# Mutations in a minibinder against a Hallella tetratricopeptide repeat protein

The target was a tetratricopeptide repeat protein from Hallella, possibly a single domain of it.

Target sequence: MTTSTNHGASASNAAHAYEPDLARSYNNLANLYRDTQRFTESEKMYKAALEIRKRLAEANPQAYEPVLADSYCNLAILYYDTQRFNESEDMYNAALAIRERLGIEQPR

Starting binder sequence: SFEKSREKFLEALSRLKIIPPNDKFRKLLDDFDDEIKKASPKEFAEIFSAKAQKIDDNFPRNSPEVKEALIKFQEGLIEVLAS

This is the structural model for those sequences.
Amino acid sequence: MTTSTNHGASASNAAHAYEPDLARSYNNLANLYRDTQRFTESEKMYKAALEIRKRLAEANPQAYEPVLADSYCNLAILYYDTQRFNESEDMYNAALAIRERLGIEQPR
Amino acid sequence: SFEKSREKFLEALSRLKIIPPNDKFRKLLDDFDDEIKKASPKEFAEIFSAKAQKIDDNFPRNSPEVKEALIKFQEGLIEVLAS
């Protein structure tokens, strides 16, 4: 299922209407940076996606808390892969808290 | 602006077609210019994401040349969407 979008905004006012797509693009770039072992760049891009998704979820929690949780999970994976285990646990717990509010089952 | 950023991305795409990671990748880009010339900003993001996914599906993820091309695509897309 694709994330909710703000499609329909005019081109002159479109920058904020594209924030869901921008966050997705930051996330995809972060994945590529991680896959190529550019971990500093990867973290920067995951955090950029996270910050956008925090704002989207503040404005519309039902629409954007699912992708916000995904961003926390992505950072948790990066931090685990780079042996930053306390930070990884913090990110995972943030994702879990969101998913428990939404009633989404967590894989074990 | 979106239009200026799209023109900048189209120039980068043209350069990538001249020095592609391989000929199969270049062929996947051949129709991309026409797809995005008239796209709204939202349609642009969707078309690019679909193309990037198709490239992922058709190439090994451990290919450094393909990963570098995809990085340039995503960097260009971000510049368009953030403009």

All structures and all changes in binding were predicted by computation, and none was checked by experiment.

1. The starting design, as first parent, received two mutations in helix 4: E to V at position 75 and I to V at position 78. E75 had packed against target L29 and hydrogen-bonded to Y33, while I78 had touched target L22, S25, Y26 and L29. Computed binding stayed about level, and the parent was kept. V75 retained only L29, and V78 only S25 and Y26, which suggested that the hydrogen bond was dispensable and a shorter branched residue tolerable at 78.

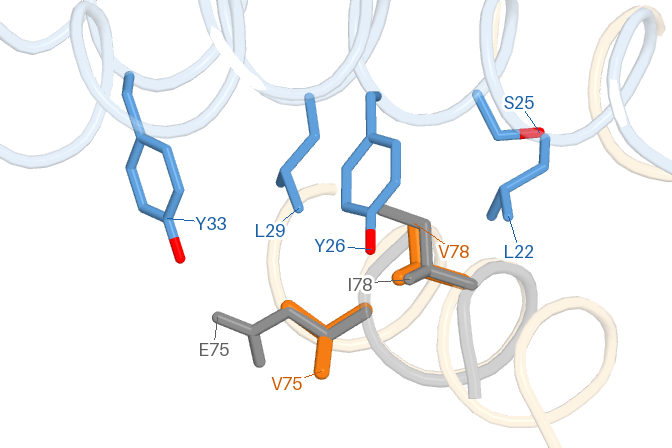
Binder mutations E75V and I78V with target L22, S25, Y26, L29 and Y33, showing old side chains in gray, new ones in orange and target residues in blue. The close-ups each come from a single predicted structure, whose polar contacts are dashed; the text counts only contacts that most of the models share.

2. Binder Q74, which lay against target L29 from helix 4, was changed to L. The mutation was predicted to be harmless but was not carried forward. Leucine touched target N28 as well as L29, an addition apparently too minor to matter.

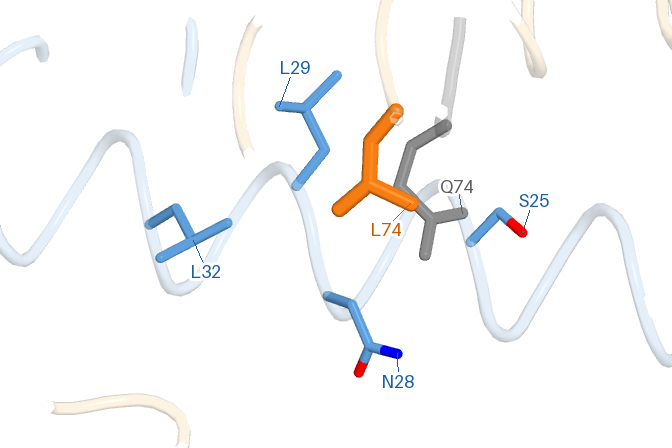
Binder mutation Q74L with target S25, N28, L29 and L32.

3. This round changed I to Y at position 71 of helix 4, where isoleucine had nestled among target L29, L32 and Y33. The modelled interaction got much weaker. No reliable bound arrangement emerged, so the new contacts were unknown, but a bulky aromatic ring may not have fitted this largely hydrophobic patch.

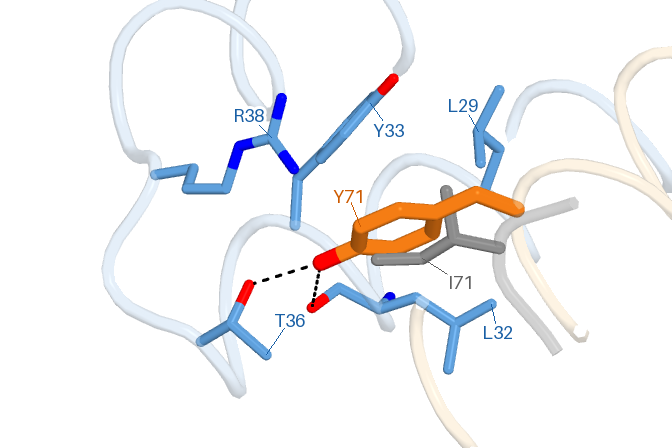
Binder mutation I71Y with target L29, L32, Y33, T36 and R38.

4. I to L at position 78 was combined with S to V at position 83. I78 had contacted target L22, S25, Y26 and L29, whereas S83, at the binder's end, had no consistent partner. The variant came out behind in the prediction and could not be placed on the target with confidence. Leucine branches farther from the backbone than isoleucine and may have fitted less well, although neither mutation was tested alone.

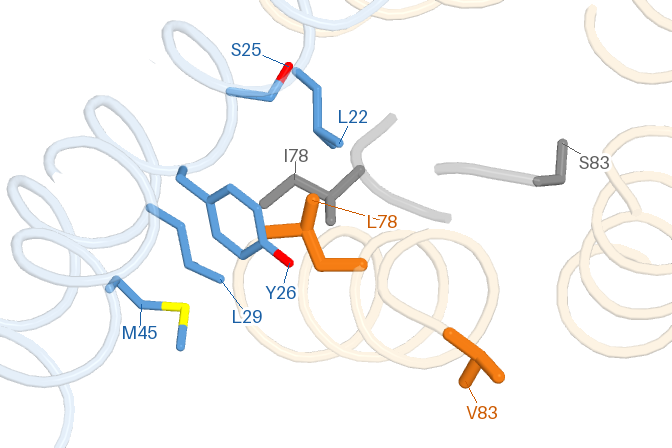
Binder mutations I78L and S83V with target L22, S25, Y26, L29 and M45.

5. The mutations were E to Q at position 75, which had touched target L29 and Y33, and I to M at position 78, which had touched L22, S25, Y26 and L29. Computed binding went down sharply, leaving no dependable model of the complex. One mutation removed a charge and the other a branched side chain, and this round could not separate their effects.

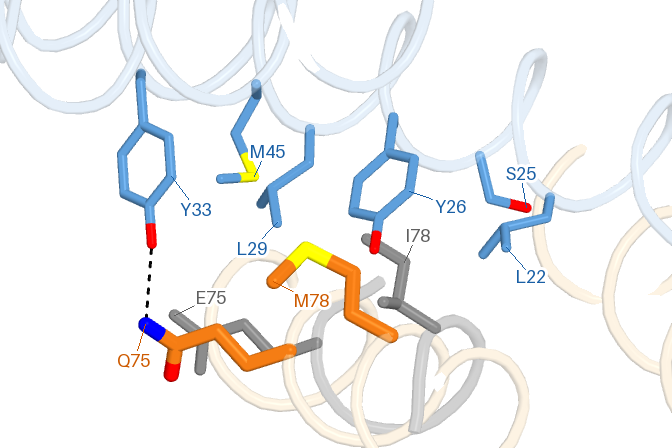
Binder mutations E75Q and I78M with target L22, S25, Y26, L29, Y33 and M45.

6. Two neighbors in helix 4 were changed, L to Y at position 70 and I to K at position 71. Both had rested on target L32, and I71 also on L29 and Y33. The pair was predicted to be very harmful, and its bound geometry was uncertain. Burying a charged lysine in a hydrophobic patch was a plausible cause, though the larger residue at 70 could also have contributed.

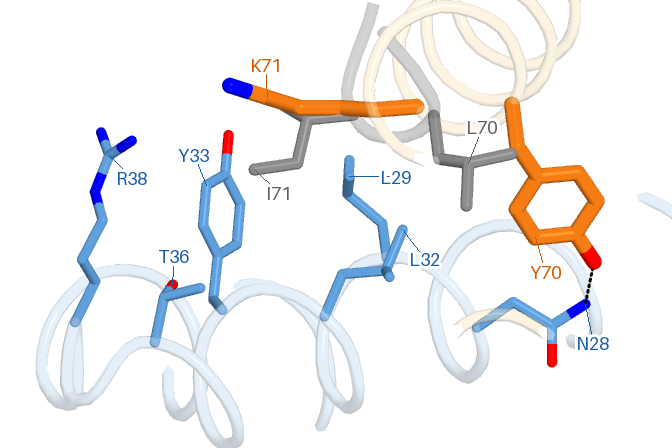
Binder mutations L70Y and I71K with target N28, L29, L32, Y33, T36 and R38.

7. K to E at position 42 in helix 3 accompanied Q to L at position 74. K42 had made no lasting target contact, and Q74 had touched target L29. The modelled interaction was essentially unchanged, and the parent remained. E42 found no steady partner, and L74 again met N28 and L29. The salt bridge from binder E68 to target R38 disappeared, suggesting that it contributed little.

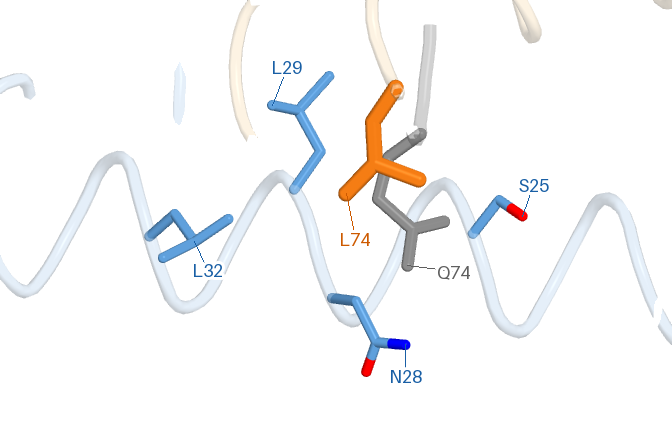
Binder mutation Q74L beside target S25, N28, L29 and L32.

8. I to M at position 78 was made alone, replacing the side chain that sat among target L22, S25, Y26 and L29. The variant came out far behind in the prediction, with no trustworthy placement on the target. This mutation was therefore enough to produce a loss like that in round 5. Since methionine is also hydrophobic, the site probably depended on shape, preferring compact, β-branched isoleucine or valine to a long, flexible chain.

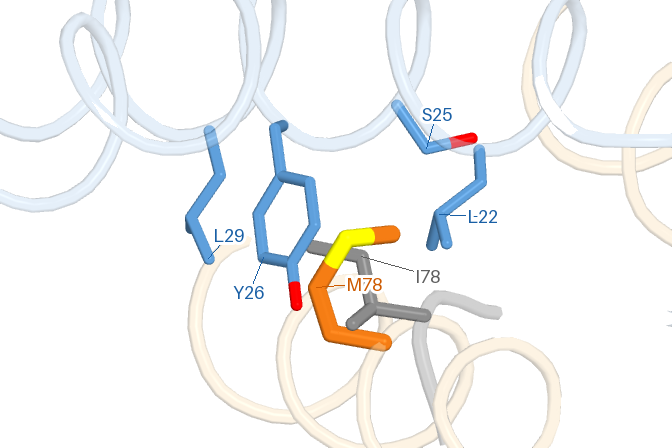
Binder mutation I78M with target L22, S25, Y26 and L29.

9. A to L at position 45 in helix 3 was paired with Q to L at position 74. A45 had only grazed target D21, and Q74 had contacted L29. Computed binding hardly moved, and neither mutation was kept. L45 packed against target Y18 and D21, L74 met N28 and L29, and binder K42 gained a backbone hydrogen bond to Y18. Extra contacts thus did not ensure a better prediction.

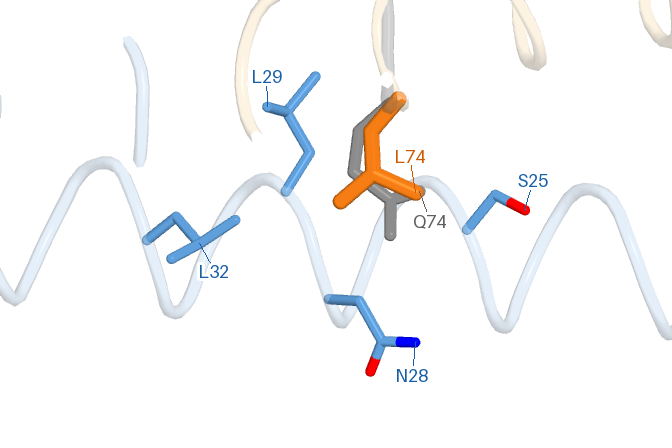
Binder mutation Q74L shown with target S25, N28, L29 and L32.

10. E to P at position 75 replaced the glutamate that lay on target L29 and hydrogen-bonded to Y33. The modelled interaction got far weaker, and the new contacts could not be established. Valine had been tolerated here without that hydrogen bond, so the likelier cause was proline itself, which lacks a backbone amide hydrogen and may have distorted helix 4.

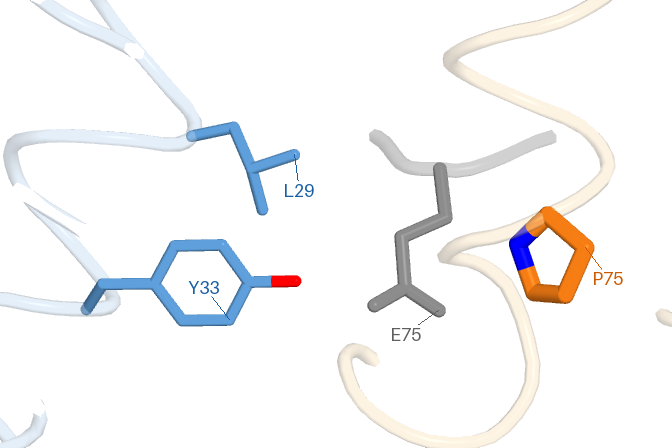
Binder mutation E75P, with the variant overlaid on the parent's pose, beside target L29 and Y33.

11. The round combined P to Y at position 41 in helix 3 with E to P at position 68 in helix 4. P41 had brushed target A14 and Y18, and E68 had formed a salt bridge with R38. Together the mutations were predicted to be harmless, and the parent was retained. Y41 leaned on target Y18, while P68 had no regular partner. Binder R61 now touched target N31 and formed a salt bridge with D35, but approached the like-charged R34. These gains and losses may have cancelled.

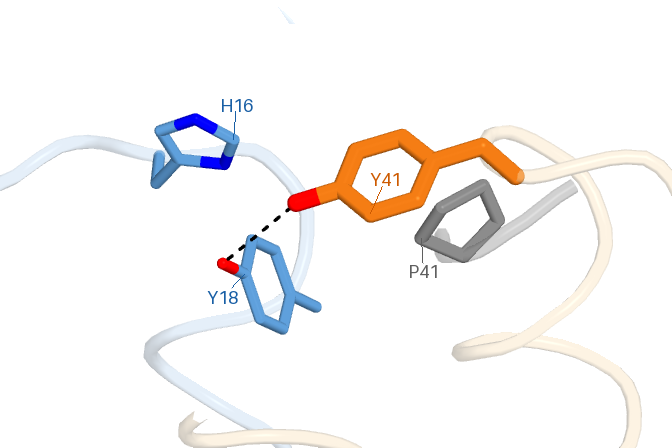
Binder mutation P41Y, with the parent overlaid on the new pose, beside target H16 and Y18.

12. L to G at position 70 removed a helix 4 side chain that had packed against target L32. Computed binding went up substantially, and the variant became the parent. Glycine scarcely reached L32, but helix 3 of the binder gained contacts: A52 packed against target R24, and D56 formed a salt bridge with R24 and a hydrogen bond with N28. Although glycine usually destabilizes helices, removing the leucine's bulk probably let helix 3 settle against the target.

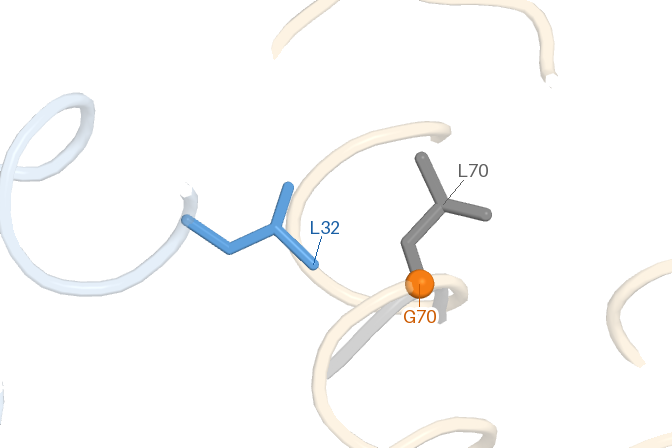
Binder mutation L70G with target L32.

13. The new parent received K to G at position 17, in a loop, and A to L at position 82, in helix 4. Neither original residue had touched the target consistently. The combination was predicted to be strongly harmful and was dropped. L82 reached target L22, G17 had no stable contact, and binder A52 lost its packing against target R24. These small shifts did not readily explain so large a loss.

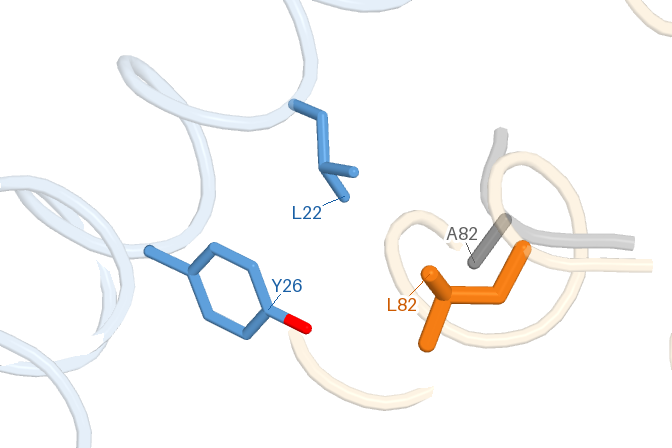
Binder mutation A82L with target L22 and Y26.

14. A to D at position 52 altered a helix 3 residue that had rested against target R24. Computed binding went down steeply. D52 formed a salt bridge with R24 but lay near the negatively charged target D21, and binder D56 lost its own bridge to R24. The new aspartate appeared to have traded one ion pair for another while adding repulsion.

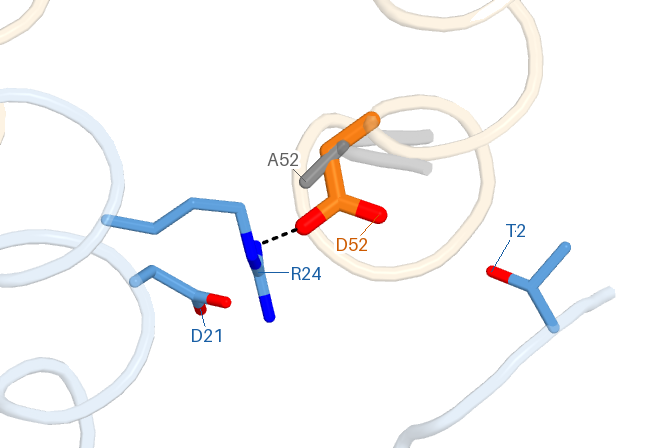
Binder mutation A52D with target T2, D21 and R24.

15. L to I at position 13 in helix 1 was made with Q to K at position 53 in helix 3. L13 had no persistent target contact, and Q53 had hydrogen-bonded to target R24. The variant came out ahead in the prediction and became the parent. I13 stayed off the interface, K53 packed against R24, and binder Q74 gained a hydrogen bond to target S25. Binder A45, F48 and A52 lost their packing against target Y18, D21 and R24, respectively. The binder may have seated itself differently, but the contacts gave no clear explanation, and neither mutation could be credited alone.

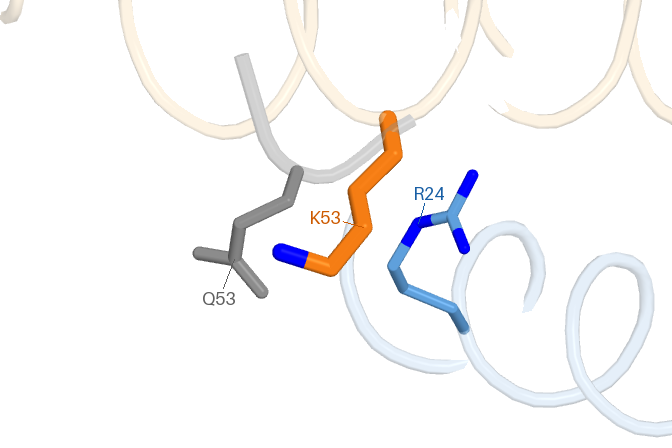
Binder mutation Q53K with target R24.

16. S to I at position 49 in helix 3 was joined by N to M at position 62 in a loop. S49 had hydrogen-bonded to target D21, and N62 had no settled partner. The modelled interaction got much weaker, so the parent stood. I49 packed against target Y18, and M62 remained uninvolved. Binder K53 left target R24 to form a salt bridge with D21, while binder D57 paired with R24. Losing the serine's hydrogen bond may have outweighed these new pairs, although the two mutations were not separated.

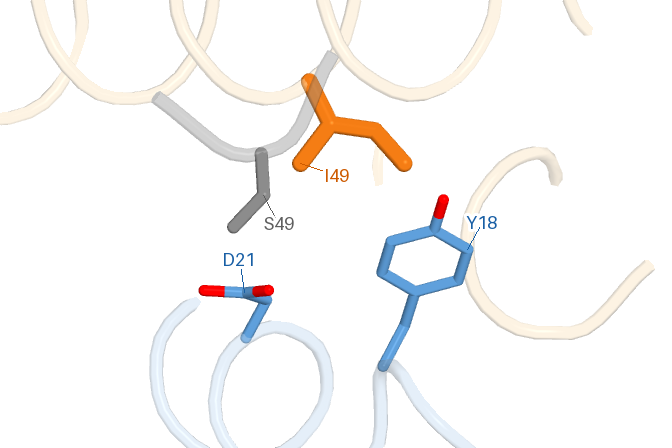
Binder mutation S49I with target Y18 and D21.

The best design was that of round 15, which came out far ahead of the start in the prediction and had a confidently modelled interface. It carried L to I at position 13, Q to K at position 53 and L to G at position 70.

Final binder sequence: SFEKSREKFLEAISRLKIIPPNDKFRKLLDDFDDEIKKASPKEFAEIFSAKAKKIDDNFPRNSPEVKEAGIKFQEGLIEVLAS

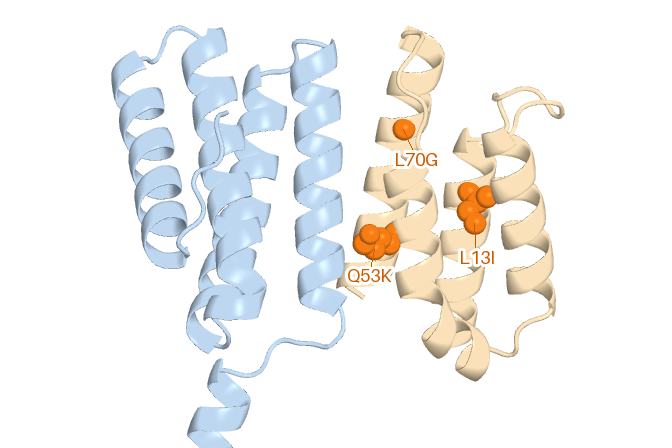
The whole final complex, with the target in pale blue, the binder in pale orange and the side chains that differ from the start as orange spheres.

Overall, the predictions favored a closely fitted hydrophobic face on binder helix 4, with I71 against target L29, L32 and Y33, and I78 against L22, S25, Y26 and L29. Isoleucine suited both positions, and valine was tolerated at 78. Binder K67, L77 and L81 extended this face but were never varied. Positions 74 and 75 accepted leucine and valine, respectively, and the salt bridge from binder E68 to target R38 appeared optional.

The predictions also favored glycine over leucine at binder position 70, together with polar contacts from helix 3: S49 to target D21, and D56 to target R24 and N28. They disfavored tyrosine at binder position 71, methionine at 78, proline at 75 and aspartate at 52, beside target D21. Lysine at 71, leucine at 78 or 82 and isoleucine at 49 also fared poorly, though only in pairs. In these models, the target preferred compact, branched hydrophobic residues on helix 4, with room left for helix 3 to reach its polar partners.